Client: Which surface of the bacterial quinol monooxygenase YgiN does this minibinder cover?

Target: MSGTAAHHAYVWEFEVEPESVAAFLRYYGPDGEWARLFRQAQGYLETLLLRDEANPVRYLTIDRWRSRADLEAFMADHRAEYEAMDLACESFTRREASLGSFRECAASG

Starting binder: SLDEELDELLDEFEEELRSLDPREERRLYGDMLSLIYRARKNPSELTVEEVREIFKSLIEEVKEKKKKEEEQ

A model of the two together, with the target as the first chain:
Amino acid sequence: MSGTAAHHAYVWEFEVEPESVAAFLRYYGPDGEWARLFRQAQGYLETLLLRDEANPVRYLTIDRWRSRADLEAFMADHRAEYEAMDLACESFTRREASLGSFRECAASG
Amino acid sequence: SLDEELDELLDEFEEELRSLDPREERRLYGDMLSLIYRARKNPSELTVEEVREIFKSLIEEVKEKKKKEEEQ
């Protein structure tokens, strides 16, 4: 398959409460509750969950979408569910920050 | 084009969102994505200028809330 259309990624950074790590992983992992919710949307690809080697309470999620428009459609269709899950996860983290929107670069041009 | 203008608007405000409290940013980003979707689907009901004013208002509300919390 030649180069695909550029996919969209949205990246979050978290500092996780040590006592909440199990719950955090259950929600934010690639087969977790967030991924299950996102799979309801056409155009969702996957979520990667990364732990910082130098700082073991620091995590990143990378939510991959076929396009930003597909994420927009998800948010329009599932706004209430998204907000409810965000609220349910509030206590798992000491800090969270958006690293923003990214366009995936082609591996071969 | 309308889609290009909406993309540029969203990009502009995403930068501003990252300066906010992360929980407010997450909620506000969801509102903004939903509004962009609506504007793309119904351009006769929402103009780019109207979307811009709504984004400004949403951000101002968040900034006012944060200011009050800091005063406590």
């Amino acid at each position: 398959m030649s180069g695909t259309a550029a996919h969209h990624a949205y990246v979050w950074e978290f500092e996780v409460e040590p006592e909440s790590v199990a719950a955090f992983l259950r929600y934010y992992g690639p087969d977790g509750e967030w991924a299950r919710l996102f799979r309801q949307a056409q155009g969702y690809l996957e979520t990667l969950l990364l732990r910082d080697e130098a700082n073991p309470v620091r995590y990143l999620t990378i939510d991959r979408w076929r396009s930003r428009a597909d994420l927009e459609a998800f948010m329009a269709d599932h706004r209430a569910e998204y907000e409810a899950m965000d609220l349910a996860c509030e206590s798992f983290t000491r800090r969270e920050a958006s690293l923003g929107s990214f366009r995936e670069c082609a591996a071969s041009g | 084009s309308l889609d290009e203008e909406l993309d540029e608007l969203l990009d502009e405000f995403e930068e501003e969102l990252r300066s906010l409290d992360p929980r407010e940013e997450r909620r506000l980003y969801g509102d903004m994505l939903s509004l962009i979707y609506r504007a793309r689907k119904n351009p006769s009901e929402l103009t780019v200028e109207e979307v811009r004013e709504i984004f400004k208002s949403l951000i101002e509300e968040v900034k006012e809330k944060k200011k009050k919390e800091e005063e406590q």

Consultant: Its first two helices cover the target's helical stretch from Arg68 to Glu90 and neighboring strands bearing Tyr10, Trp12 and Glu96 to Ser101. Every structure and binding outcome here is computed rather than measured.

Client: With the starting binder as the baseline, what does Glu14Gln/Arg23Lys/Leu33Met do?

Consultant: Predicted affinity falls sharply. In the baseline, Glu14 forms a salt bridge with target Arg68, Arg23 pairs with target Glu90 and Glu96, and Leu33 rests against target Leu71, Glu72 and Met75. The edited binder cannot be placed reliably, so its contacts are unknown.

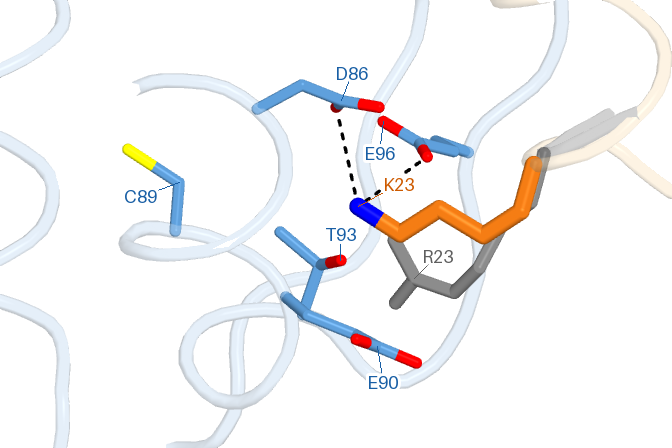
Arg23Lys, old side chain gray and new orange, with target residues including Glu90 and Glu96 in blue. Here and below, any dashes link polar atoms that lie close in one sampled model; the description keeps to bonds found in a majority of the models.

Client: And Arg23Lys/Arg26Gln/Arg27Tyr/Leu33Met?

Consultant: It comes out far behind in the prediction, with no dependable binding geometry. Binder Arg26 normally lies against target Trp12 and Tyr82 while pairing with Asp86 and Glu96. Neutral glutamine cannot form those salt bridges, a plausible cost, though four edits changed together.

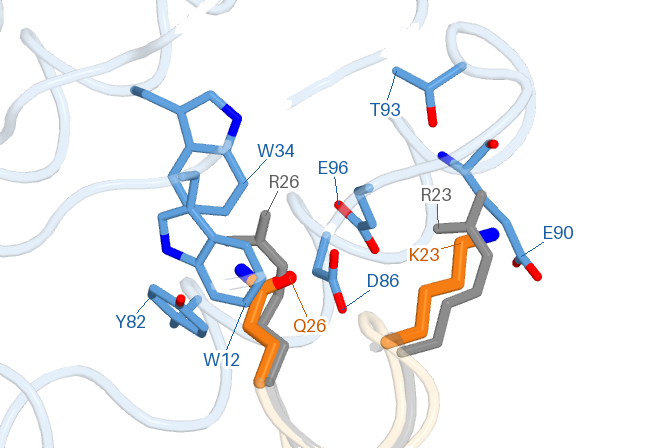
Arg26Gln and Arg23Lys, overlaid on the baseline pose, near target Trp12, Asp86 and Glu96.

Client: What about Arg18Lys alone?

Consultant: Predicted affinity is essentially unchanged, so the baseline stays. Either side chain only grazes target Ser98, Leu99 and Gly100, which may explain the indifference.

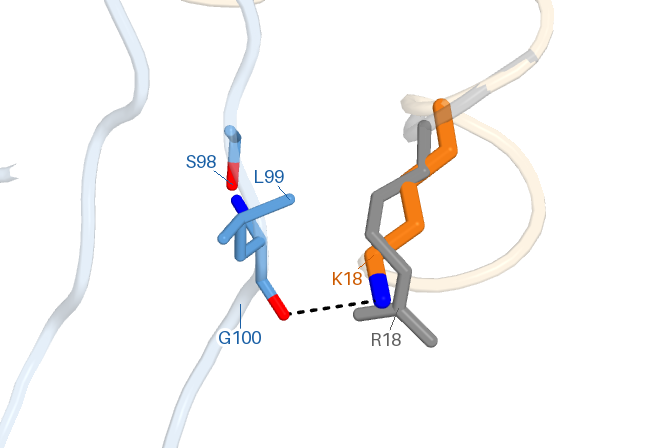
Arg18Lys beside target Ser98, Leu99 and Gly100.

Client: How does Ser34Ile fare?

Consultant: It is predicted to strengthen binding and becomes the baseline. Serine hydrogen-bonds to the backbone of target Met75; isoleucine instead nestles against Met75, Ala76 and Arg79, and binder Gly30 gains a backbone hydrogen bond to that arginine. Covering this largely nonpolar patch seems worth more than serine's bond.

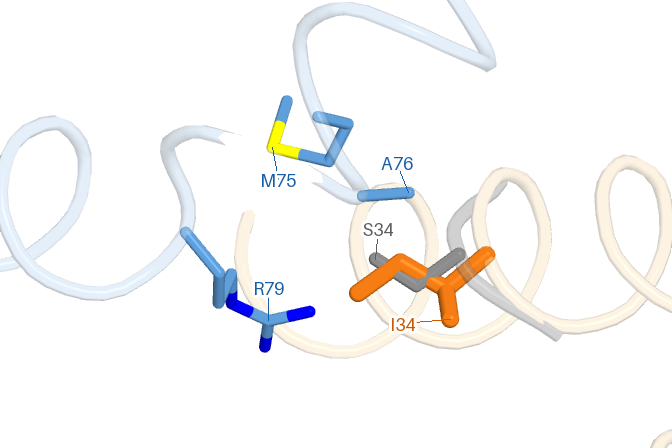
Ser34Ile with target Met75, Ala76 and Arg79.

Client: What happens with Leu10Ala/Arg18Lys/Ile36Pro?

Consultant: This design is computed to be highly unfavorable, and its placement is uncertain. Alanine shortens the side chain that leans on target Arg68, while proline replaces an isoleucine touching target Glu72 and may distort the binder's second helix. Either could contribute.

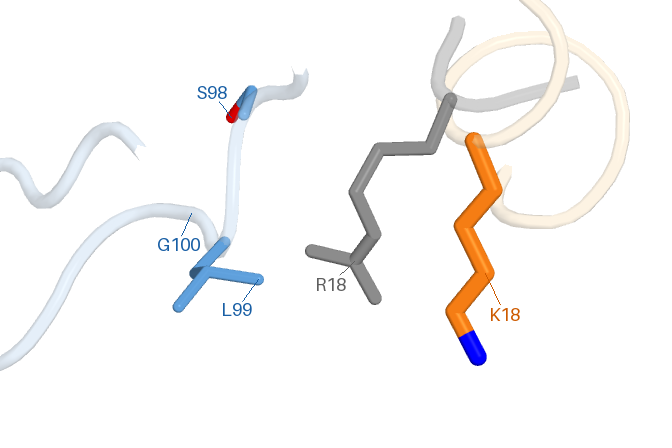
Arg18Lys, overlaid on the baseline pose, near target Ser98, Leu99 and Gly100.

Client: And Glu14Asp/Arg26Leu/Arg40Met?

Consultant: Predicted affinity falls steeply, and no trustworthy pose emerges. The baseline's Arg26 pairs with target Asp86 and Glu96, and its Arg40 with target Glu72; both charges disappear. Aspartate may also be too short for Glu14's hydrogen bonds to target Ser101.

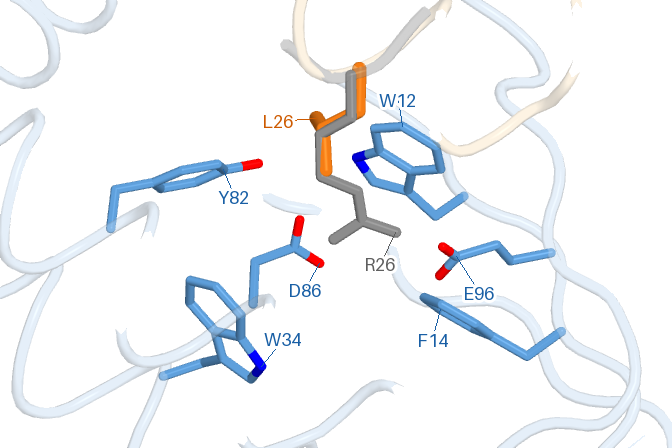
Arg26Leu, overlaid on the baseline pose, among target Trp12, Tyr82, Asp86 and Glu96.

Client: What does Arg40Lys do?

Consultant: It comes out ahead in the prediction and is carried forward. Lysine keeps the salt bridge to target Glu72, while binder Glu14 loses a hydrogen bond to target Ser101. These contacts do not explain the gain.

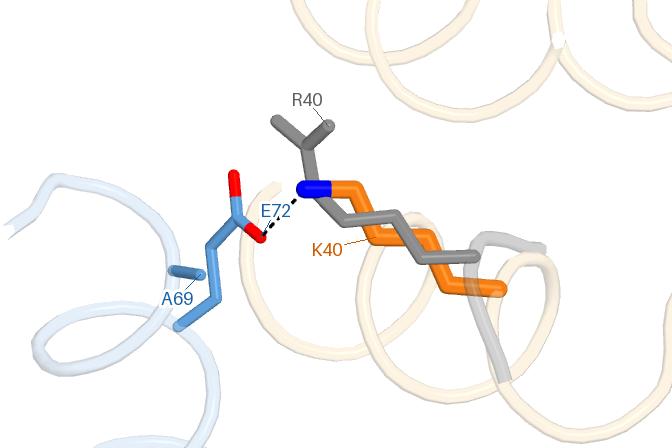
Arg40Lys near target Ala69 and Glu72.

Client: How about Leu10Tyr/Arg26Ile/Tyr29Met/Asp31Trp?

Consultant: It is predicted to destabilize the complex greatly, leaving the new contacts unresolved. The edits remove Arg26's charge, the Tyr29 hydroxyl that bonds to target Arg68 and Ser101, and the Asp31 carboxylate that pairs with target Arg79. Losing so much polar complementarity probably matters.

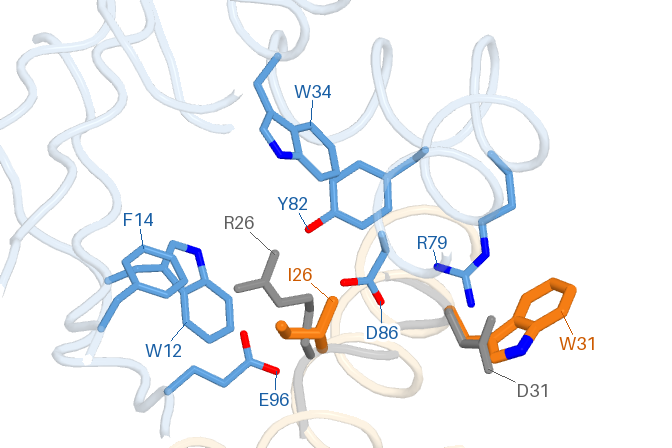
Asp31Trp and Arg26Ile, overlaid on the baseline pose, near target Arg79, Tyr82 and Asp86.

Client: And Arg26Leu/Tyr29Glu/Leu33Met/Ile34Thr?

Consultant: The prediction puts it far behind, without a reliable pose. Arg26's salt bridges are again impossible, the ring resting on target Tyr10 is gone, and threonine offers target Met75 and Ala76 less nonpolar surface. Their separate costs are unknown.

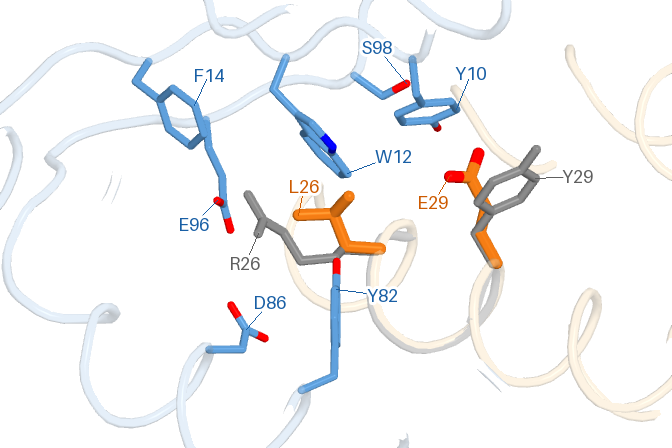
Arg26Leu and Tyr29Glu, overlaid on the baseline pose, near target Tyr10, Trp12 and Glu96.

Client: What about Leu10Thr?

Consultant: Predicted affinity falls. Leucine lies against target Arg68, whereas threonine makes no lasting contact. Hydrogen bonds shift elsewhere too, but the likely cause is a side chain too short to reach the arginine.

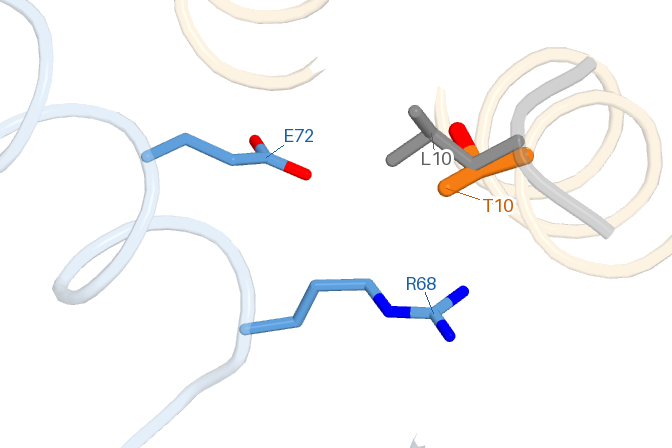
Leu10Thr with target Arg68 and Glu72.

Client: How does Ile36Val/Ile59Val/Val62Ala fare?

Consultant: It is computed to be favorable, and all three edits join the baseline. Valine preserves position 36's contact with target Glu72; positions 59 and 62, in the third helix, have no persistent target contact before or after. Binder Glu14 gains a salt bridge to target Arg68 and a hydrogen bond to Ser101, perhaps through subtle repacking, though no single edit can be credited.

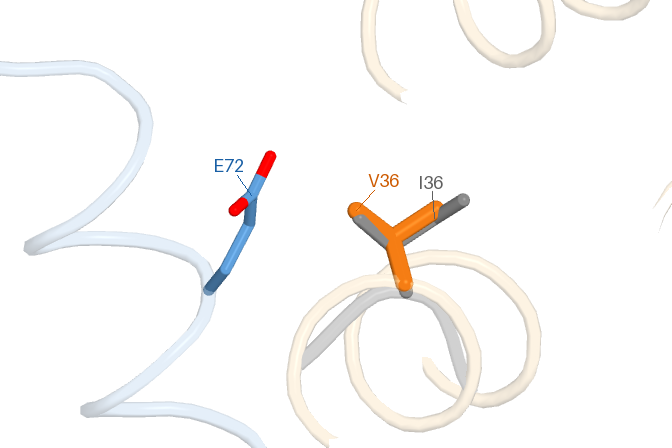
Ile36Val beside target Glu72.

Client: And Arg18Lys/Asp21Pro/Tyr29Gln/Ser44Lys?

Consultant: Predicted affinity rises, making this the baseline. Gln29 gives up tyrosine's hydrogen bonds to target Arg68 and Ser101, but stays against Tyr10 and now hydrogen-bonds to it. Lys18 trades a bond to target Leu99's backbone for contact with Ser98. Neither loop position, 21 or 44, engages the target steadily, though proline might stiffen the turn into the second helix. Binder Glu14 loses its salt bridge but touches target Gly100. Which edit helps remains unclear.

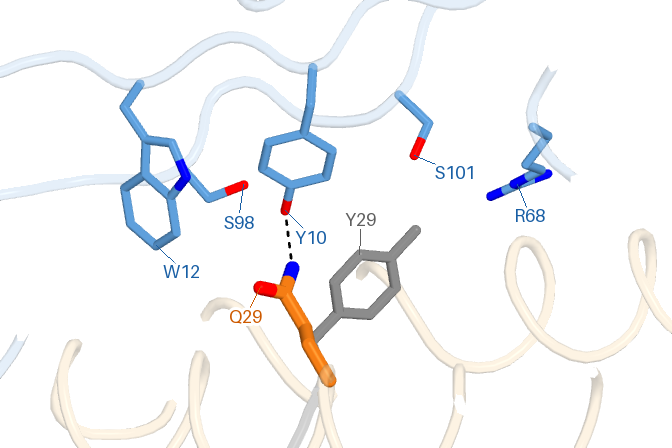
Tyr29Gln among target Tyr10, Arg68 and Ser101.

Client: What does Ile34Trp do?

Consultant: It is predicted to weaken binding severely. Isoleucine touches target Met75, Ala76 and Arg79; tryptophan retains only Ala76, and binder Leu33 loses contact with target Glu72. The large ring appears to fit this patch poorly.

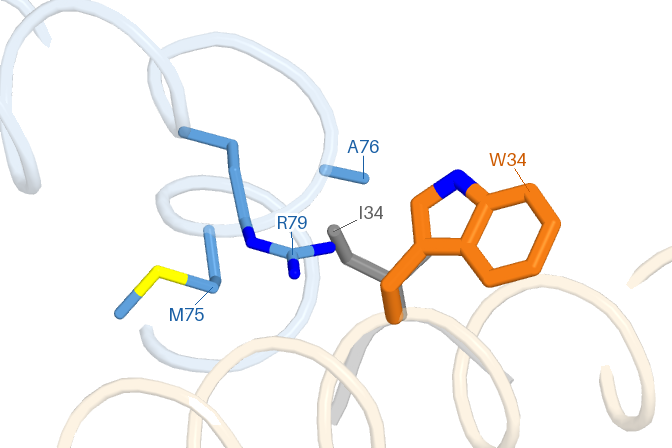
Ile34Trp with target Met75, Ala76 and Arg79.

Client: How about Glu25Phe/Leu35Val/Val36Pro/Glu70Ala?

Consultant: This design comes out far behind in the prediction. Phe25 meets target Trp12 and Ser98 but sacrifices the hydrogen bond to Ser98, and Pro36 scarcely reaches target Glu72. Binder positions 35 and 70 remain without steady target contacts. Helix disruption by proline is a reasonable but unproven suspect.

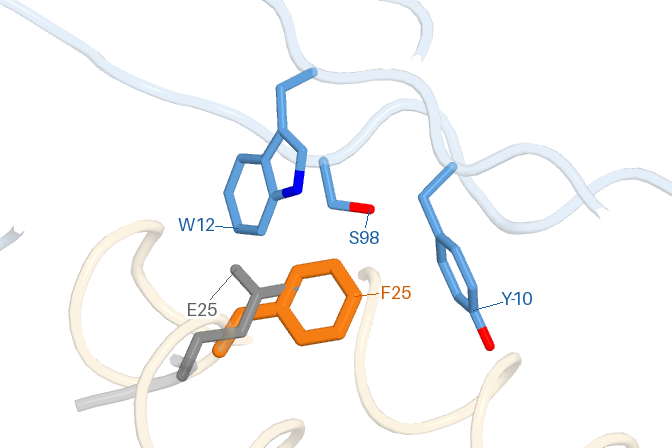
Glu25Phe near target Tyr10, Trp12 and Ser98.

Client: What happens with Asp31Pro?

Consultant: Predicted affinity falls a long way. Proline touches target Arg79 but cannot replace aspartate's salt bridge to it, and may also strain the second helix.

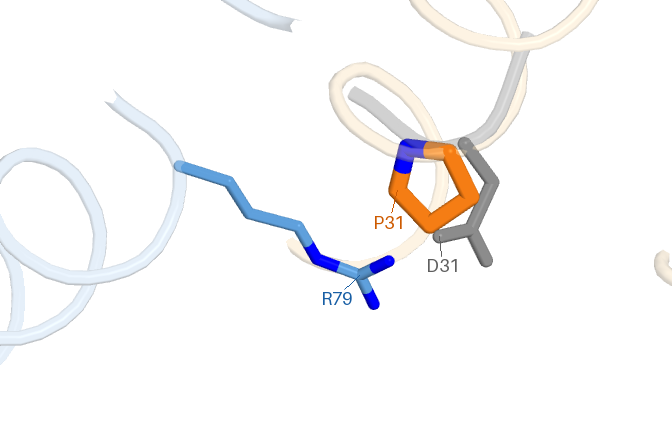
Asp31Pro beside target Arg79.

Client: And Asp31Phe?

Consultant: It too is computed to be strongly unfavorable. Phenylalanine lies against target Arg79 without the salt bridge, and binder Arg27 loses its backbone hydrogen bond to that residue. Since phenylalanine is comfortable in helices, the missing charge is the likeliest cause shared with proline.

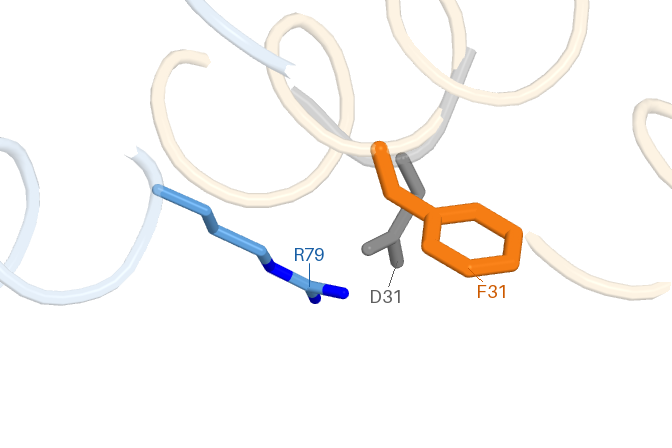
Asp31Phe beside target Arg79.

Client: Which design is best overall?

Consultant: The one carrying Arg18Lys/Asp21Pro/Tyr29Gln/Ser34Ile/Ile36Val/Arg40Lys/Ser44Lys/Ile59Val/Val62Ala comes out far ahead of the start in the prediction, with a confidently modelled interface.

Final binder: SLDEELDELLDEFEEELKSLPPREERRLQGDMLILVYRAKKNPKELTVEEVREIFKSLVEEAKEKKKKEEEQ

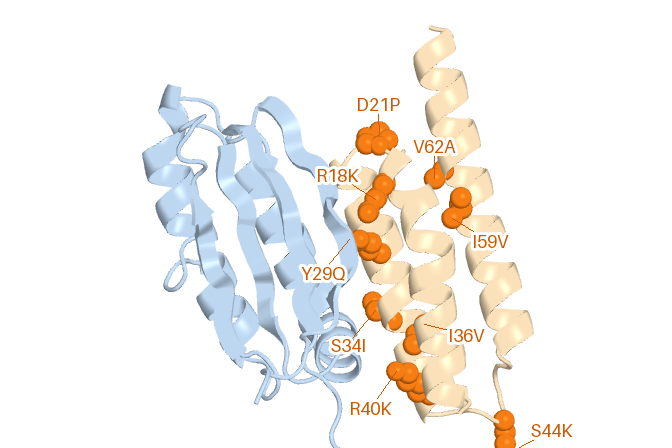
The final complex, target pale blue and binder pale orange, with side chains that differ from the start as orange spheres.

Client: So what does this target want from a binder?

Consultant: The predictions favor a nonpolar center flanked by matched charges. Binder Leu33, Ile34 and Tyr37 cover the target helix from Leu71 to Ala76, with a medium-sized hydrophobic side chain preferred at 34. Leucine at 10 reaches target Arg68.

Around these, they favor an acid at 31 for target Arg79 and lysine at 40 for target Glu72. Arginine at 26 suits the target's aromatic and acidic cluster of Trp12, Tyr82, Asp86 and Glu96, although it is only ever replaced alongside other edits. Polar side chains at 14, 25 and 29 hydrogen-bond to the target's strands.

The predictions argue against stripping those charges, putting tryptophan at 34, shortening Leu10, or placing proline in the body of the second helix.